Editing a minibinder against ribosomal protein eS24

The target is small ribosomal subunit protein eS24 from a Micrarchaeota archaeon, or possibly one domain of it.

Target sequence: MEFKIIEKKENALLERTEVKAEISFSAATPSTKEMRDTIVQKLGCNPDLMVISKAEPRFGQKAMTVRAHIYKAPEQLKRVEEAHVLKSNGVGQQAPKEEAPAEEKKE

Starting binder: SNPYEVIVDVKSLAEAEAIARRIRERYPDVKVEVKPEKDGKAYLVITDPNGDRERMKRVLRDAGLPELSD

The two are predicted to dock like this:
């Protein structure tokens, strides 16, 4: 997968960076792990401080809009993020994101 | 106000340098950094210090770069 464009904005009140990325891919839809790993590499952030808050496929395209939050501390991440976002990103969980069958499912 | 930052992949370092020069010439208050990447690729880091997303849309369009989505 490849990023086309990434928007980055600081939110001082929530002590986080808010990220919106437009990505493209030529093969199967990227897995959550692949998306997380690529954002971490591109932005140089700590993967334990980052969550994908939303990932929406663009209708009829091999493209996706991904929204992420990057925190300065794990306490702030757990305090601010909703439980369903923490769960979907595997925060405090074993291997649930490894079972995300992104390669087996098409959007 | 909070600065607004956009990161854009470019297929070659030479093209990235040319785009950065055009942006700096037309928008002297916009910060543009060129970052080399593997395989002769590069990316641009474009920062509007005033956080003006609508101006960023114009900057990207004038430079022939991908459009921001809503």
């Amino acid at each position: 997968m490849e990023f086309k464009i990434i928007e980055k904005k600081e939110n001082a009140l929530l002590e986080r960076t808010e990220v919106k990325a437009e990505i493209s891919f030529s093969a199967a839809t990227p897995s959550t792990k692949e998306m997380r790993d690529t954002i971490v590499q591109k932005l140089g952030c700590n993967p334990d401080l980052m969550v994908i808050s939303k990932a929406e496929p663009r209708f009829g395209q091999k493209a996706m809009t991904v929204r992420a939050h990057i925190y300065k501390a794990p306490e702030q991440l757990k305090r601010v993020e909703e439980a369903h976002v923490l769960k979907s990103n595997g925060v405090g969980q074993q291997a649930p994101k490894e079972e995300a069958p992104a390669e087996e499912k098409k959007e | 106000s909070n600065p607004y930052e956009v990161i854009v992949d470019v297929k070659s370092l030479a093209e990235a340098e040319a785009i950065a020069r055009r942006i700096r010439e037309r928008y002297p208050d916009v910060k543009v950094e060129v970052k080399p990447e593997k395989d002769g690729k590069a990316y641009l880091v474009i920062t509007d210090p005033n956080g003006d997303r609508e101006r960023m849309k114009r900057v990207l369009r004038d430079a022939g770069l991908p459009e921001l989505s809503d």

Every structure here, and every gain, loss or lack of change in binding, is a computed estimate rather than a measurement.

What happens when the starting binder changes N to G at position 2 and I to L at position 7? N2, in a loop, hydrogen-bonds to the backbone of target E10, and I7, in the first strand, pairs backbones with target I6.

Prediction: Predicted binding is improved, and this design becomes the parent, the base for further edits. G2 has no steady contact, while L7 keeps the pairing and adds contact with target L43. Binder Y4 now touches target K9, and binder D9 pairs backbones with target K4. A snugger strand may explain the gain, though neither edit can be credited alone.

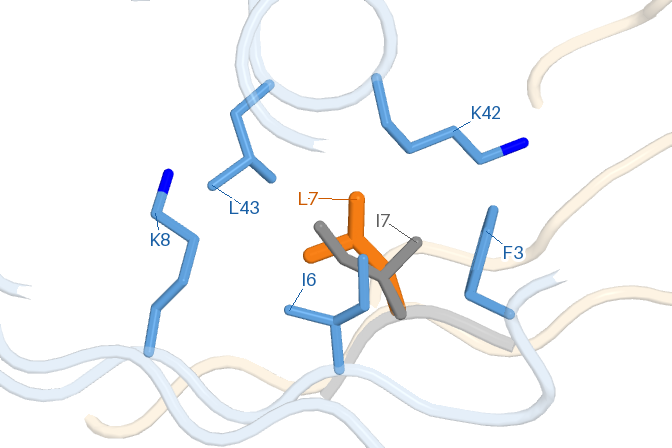
I to L at position 7, with the old side chain gray, the new one orange and target residues, including I6, K8 and L43, blue. Each close-up shows one of several predicted models, with close polar atoms joined by dashes; the discussion ignores those that don't recur across predictions.

What about D to W at position 9 and E to W at position 37? These acids, on the binder's first and second strands, form salt bridges with target K42. D9 also touches target F3 and pairs with target K4.

Prediction: The design ranks far lower, and its placement on the target is uncertain. Losing both negative charges beside the lysine is a likely cause, as is the added bulk.

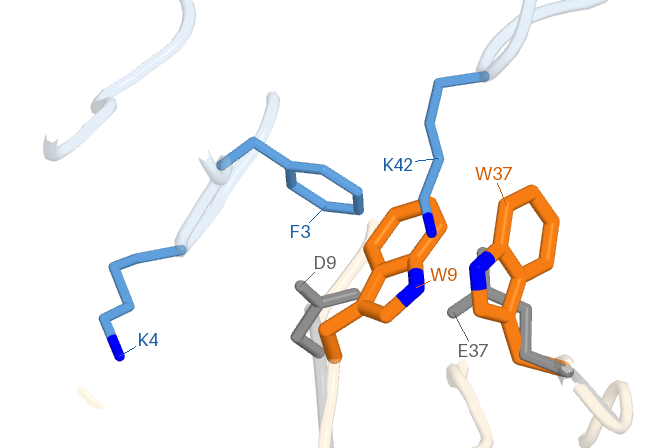
D to W at position 9 and E to W at position 37, overlaid on the parent's pose near target F3, K4 and K42.

How does Y to K at position 4 fare? This first-strand tyrosine hydrogen-bonds to target E7 and rests against target E7 and K9.

Prediction: The edit is expected to hurt greatly, and no reliable complex emerges. Lysine could in principle pair with target E7, but it may pack poorly or be repelled by target K9.

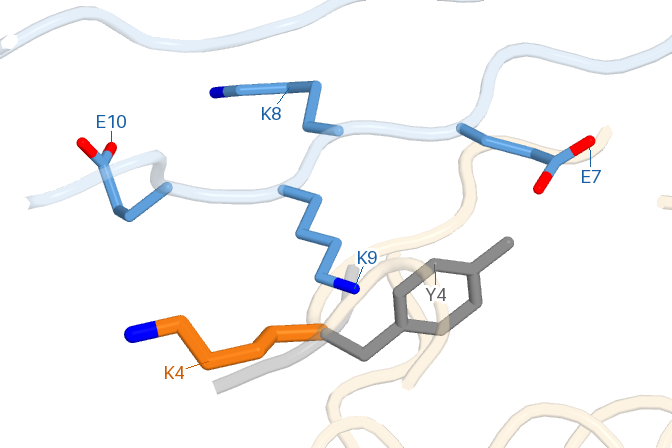
Y to K at position 4, overlaid on the parent's pose beside target E7 and K9.

What does L to F at position 60 do? L60, in the binder's second helix, only grazes target I5.

Prediction: It is predicted to be very harmful, leaving the binding geometry unresolved. So slight a contact hardly explains this; the ring may disturb the binder's own packing.

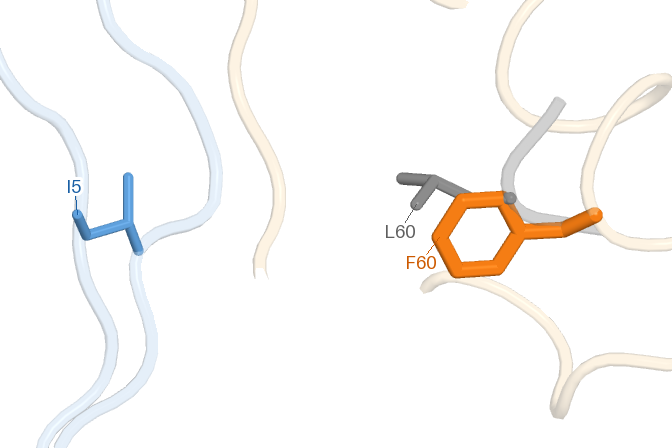
L to F at position 60, near target I5.

What follows from V to E at position 8? This first-strand valine lies against target I5.

Prediction: Predicted binding is sharply reduced, with no dependable docking. A charge probably suits this spot poorly, since isoleucine offers nothing to replace the water that glutamate would shed.

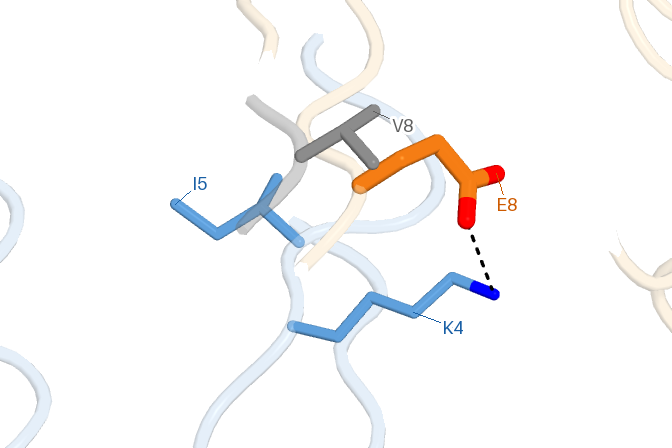
V to E at position 8, with target K4 and I5.

And D to Y at position 70? The binder's last residue makes a backbone hydrogen bond to target K20.

Prediction: This design ranks far below the parent and cannot be placed with confidence. A backbone bond need not depend on the side chain, so the cause may be lost negative charge near the lysine, or the ring's size.

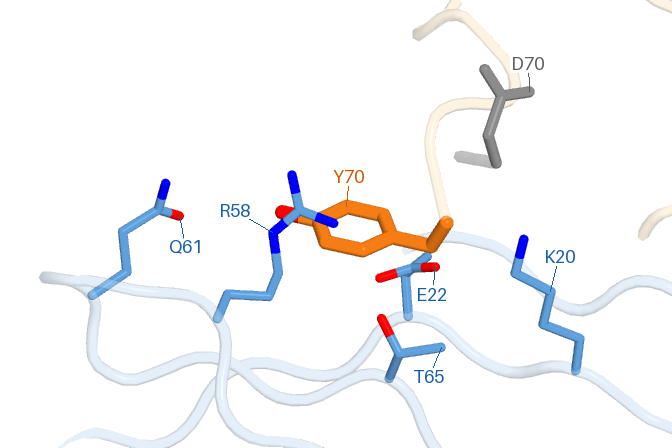
D to Y at position 70, overlaid on the parent's pose near target K20, E22 and T65.

What comes of Y to W at position 4 with V to Y at position 6? On the binder's first strand, Y4 contacts target E7 and K9, and V6 touches target I5.

Prediction: The pair is predicted to be strongly deleterious, and no clear binding mode appears. Larger rings may crowd the paired strands, though either edit could be responsible.

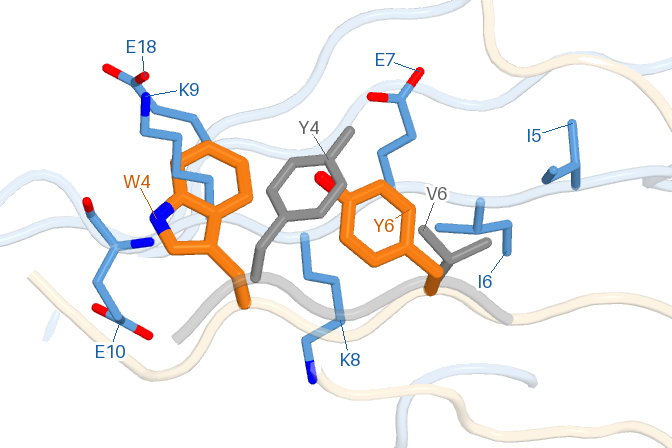
Y to W at position 4 and V to Y at position 6, overlaid on the parent's pose near target I5, E7 and K9.

What about Y to L at position 4? The tyrosine's contacts are a hydrogen bond to target E7 and packing against target E7 and K9.

Prediction: The edit is expected to help, and this design becomes the parent. L4 still lies against target E7, without the hydrogen bond or the K9 contact. Binder L7 shifts from target L43 to K8, and binder D9 loses its pairing with target K4. The contacts do not readily explain the gain; perhaps a compact nonpolar side chain fits better along the glutamate's carbons.

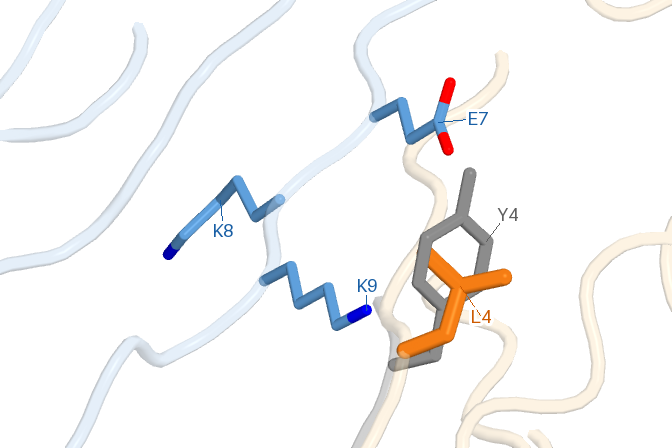
Y to L at position 4, beside target E7, K8 and K9.

How do L to F at position 4 and D to Q at position 70 fare together? Binder L4 touches target E7, and binder D70 has its backbone bond to target K20.

Prediction: Predicted binding is greatly reduced. F4 still meets target E7, but Q70 only brushes target K20. Packing is also lost between binder V6 and target E7, and between binder S69 and target E22. The tail may loosen without its acid, although the ring at position 4 could also contribute.

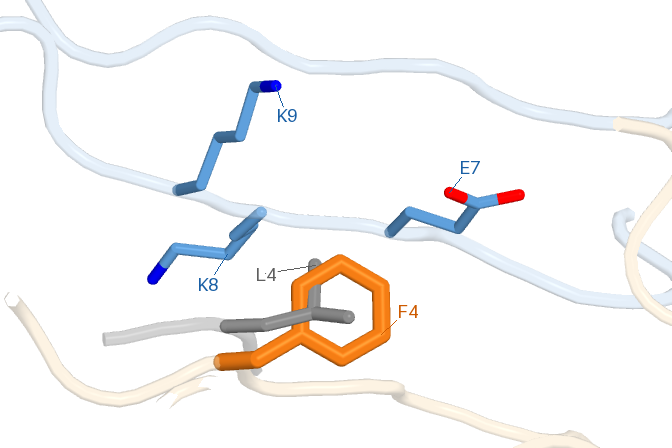
L to F at position 4, beside target E7, K8 and K9.

What if L to R at position 4 comes with P to D at position 66? L4 rests on target E7, while P66, in the binder's closing loop, skims target K4 and I5.

Prediction: The design ranks lower. R4 forms a salt bridge with target E7 and touches target K9, and binder D9 regains its pairing with target K4. However, D66 has no steady contact, and binder L7 and S69 stop packing against target K8 and E22, respectively. The new bridge apparently cannot offset these losses, or perhaps the loss of proline's stiffness.

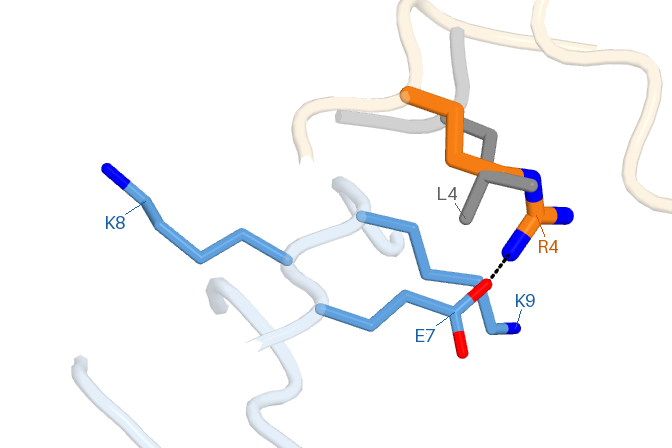
L to R at position 4, beside target E7, K8 and K9.

What does L to Y at position 68 do? This leucine in the binder's tail sits against target I5 and E7.

Prediction: It is predicted to be very harmful. Y68 keeps only the I5 contact, and binder L7 and S69 again lose their packing against target K8 and E22. The longer, flat side chain probably fits the leucine's space poorly.

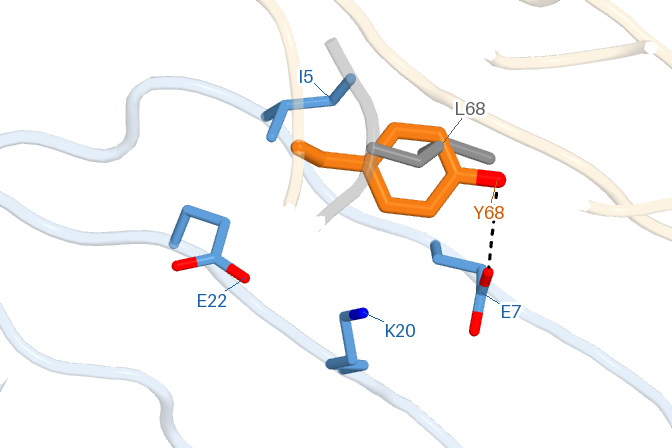
L to Y at position 68, with target I5, E7, K20 and E22.

And R to Q at position 58? This arginine in the binder's second helix has no lasting contact with the target.

Prediction: Predicted binding is essentially unchanged, and the parent is kept. Q58 makes no steady contact either, which probably explains the tolerance. Binder D70 gains a backbone hydrogen bond to target R67, without evident benefit.

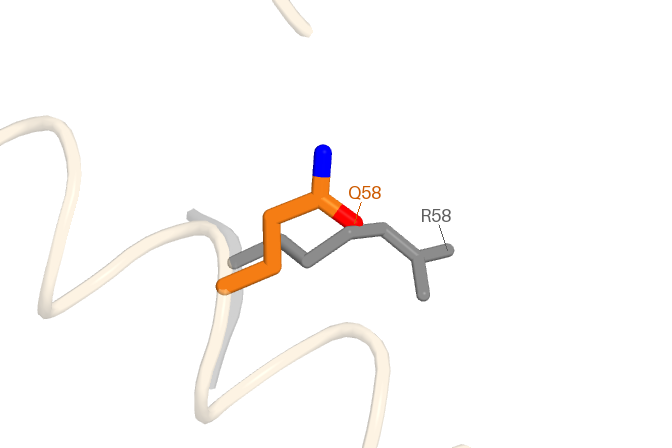
R to Q at position 58, with no target residue near enough to draw.

What follows from E to Y at position 5 and L to W at position 7? Binder E5 meets target K8 through backbone pairing, packing and a salt bridge. Binder L7 pairs with target I6 and touches target K8.

Prediction: Together they are expected to hurt badly, and the binder finds no convincing position. Removing the salt bridge or crowding the strand with rings could each disrupt the pairing.

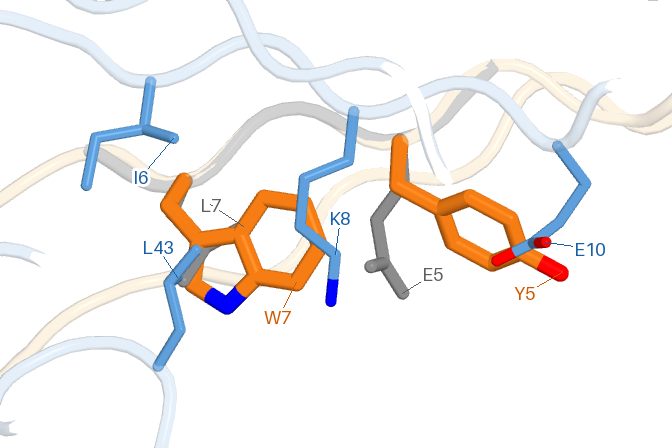
E to Y at position 5 and L to W at position 7, overlaid on the parent's pose near target I6, K8 and L43.

What comes of R to L at position 53 with L to Q at position 68? R53, in the binder's second helix, forms a salt bridge with target E7 and lies near the like charge of target K20. Binder L68 rests against target I5 and E7.

Prediction: The combination is predicted to be strongly deleterious, and the complex is poorly defined. Any relief of repulsion seems outweighed by losing the salt bridge, the leucine's nonpolar packing, or both.

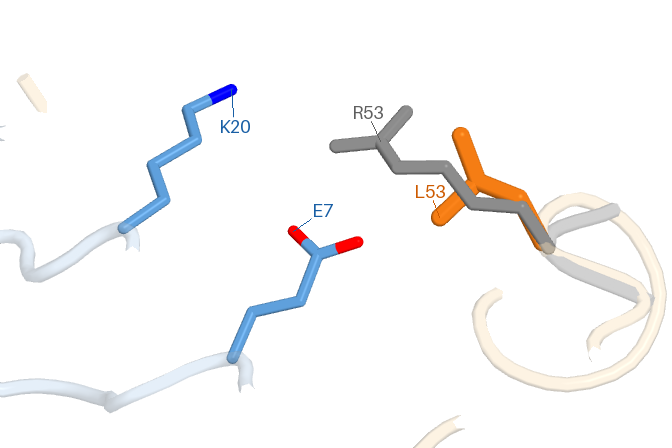
R to L at position 53, overlaid on the parent's pose near target E7 and K20.

How about D to W at position 9 with E to Y at position 37? Both binder acids form salt bridges with target K42.

Prediction: The design ranks far lower, with no trustworthy arrangement of the complex. As with the earlier tryptophan pair, aromatic rings seem poor substitutes for acids here, though neither position is tested alone.

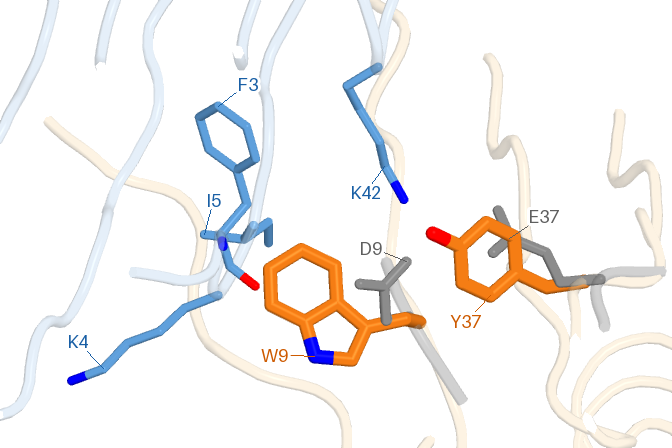
D to W at position 9 and E to Y at position 37, overlaid on the parent's pose near target F3, K4 and K42.

What do L to K at position 7 and S to K at position 69 do? Binder L7 pairs with target I6 and touches target K8. S69, in the binder's tail, hydrogen-bonds to target K20 and E22 and lies against the latter.

Prediction: Predicted binding is steeply reduced, and the binder's position is unclear. The new lysines may be repelled by target K8 and K20, and the serine's side-chain bonds are forfeited; either edit could be the cause.

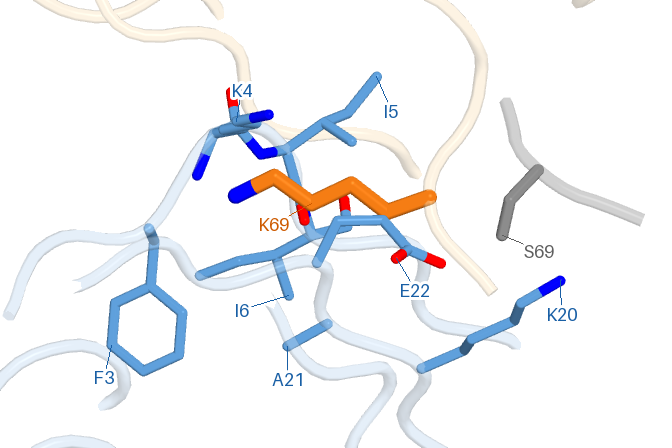
S to K at position 69, overlaid on the parent's pose near target I5, K20 and E22.

The best design carries N to G at position 2, Y to L at position 4 and I to L at position 7. It ranks far higher than the starting binder, and its interface is predicted with moderate confidence.

Best binder: SGPLEVLVDVKSLAEAEAIARRIRERYPDVKVEVKPEKDGKAYLVITDPNGDRERMKRVLRDAGLPELSD

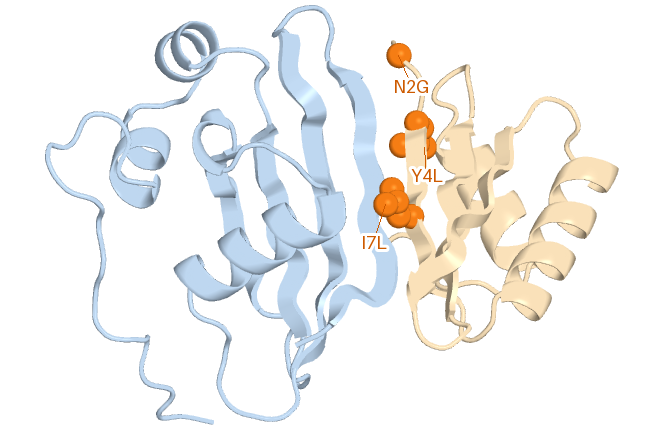
The whole final complex, with the target pale blue, the binder pale orange and the side chains that differ from the start as orange spheres.

What does this target want from a binder? The predictions favor a strand that pairs backbones with target I6 and K8 through binder positions 7 and 5. They favor aliphatic side chains, binder L4, V6, L7, V8, L60 and L68, against target I5, E7 and K8. Around these, the best design keeps complementary charges: binder E5 with target K8, binder D9 and E37 with target K42, and binder R53 with target E7. Its tail offers a small polar S69 and an acidic D70 near target K20. Several of these positions change only in paired edits, so their separate importance is uncertain. The predictions disfavor new aromatic rings at the interface, a negative charge at position 8, and designs that give up the existing salt bridges or add lysines beside the target's own.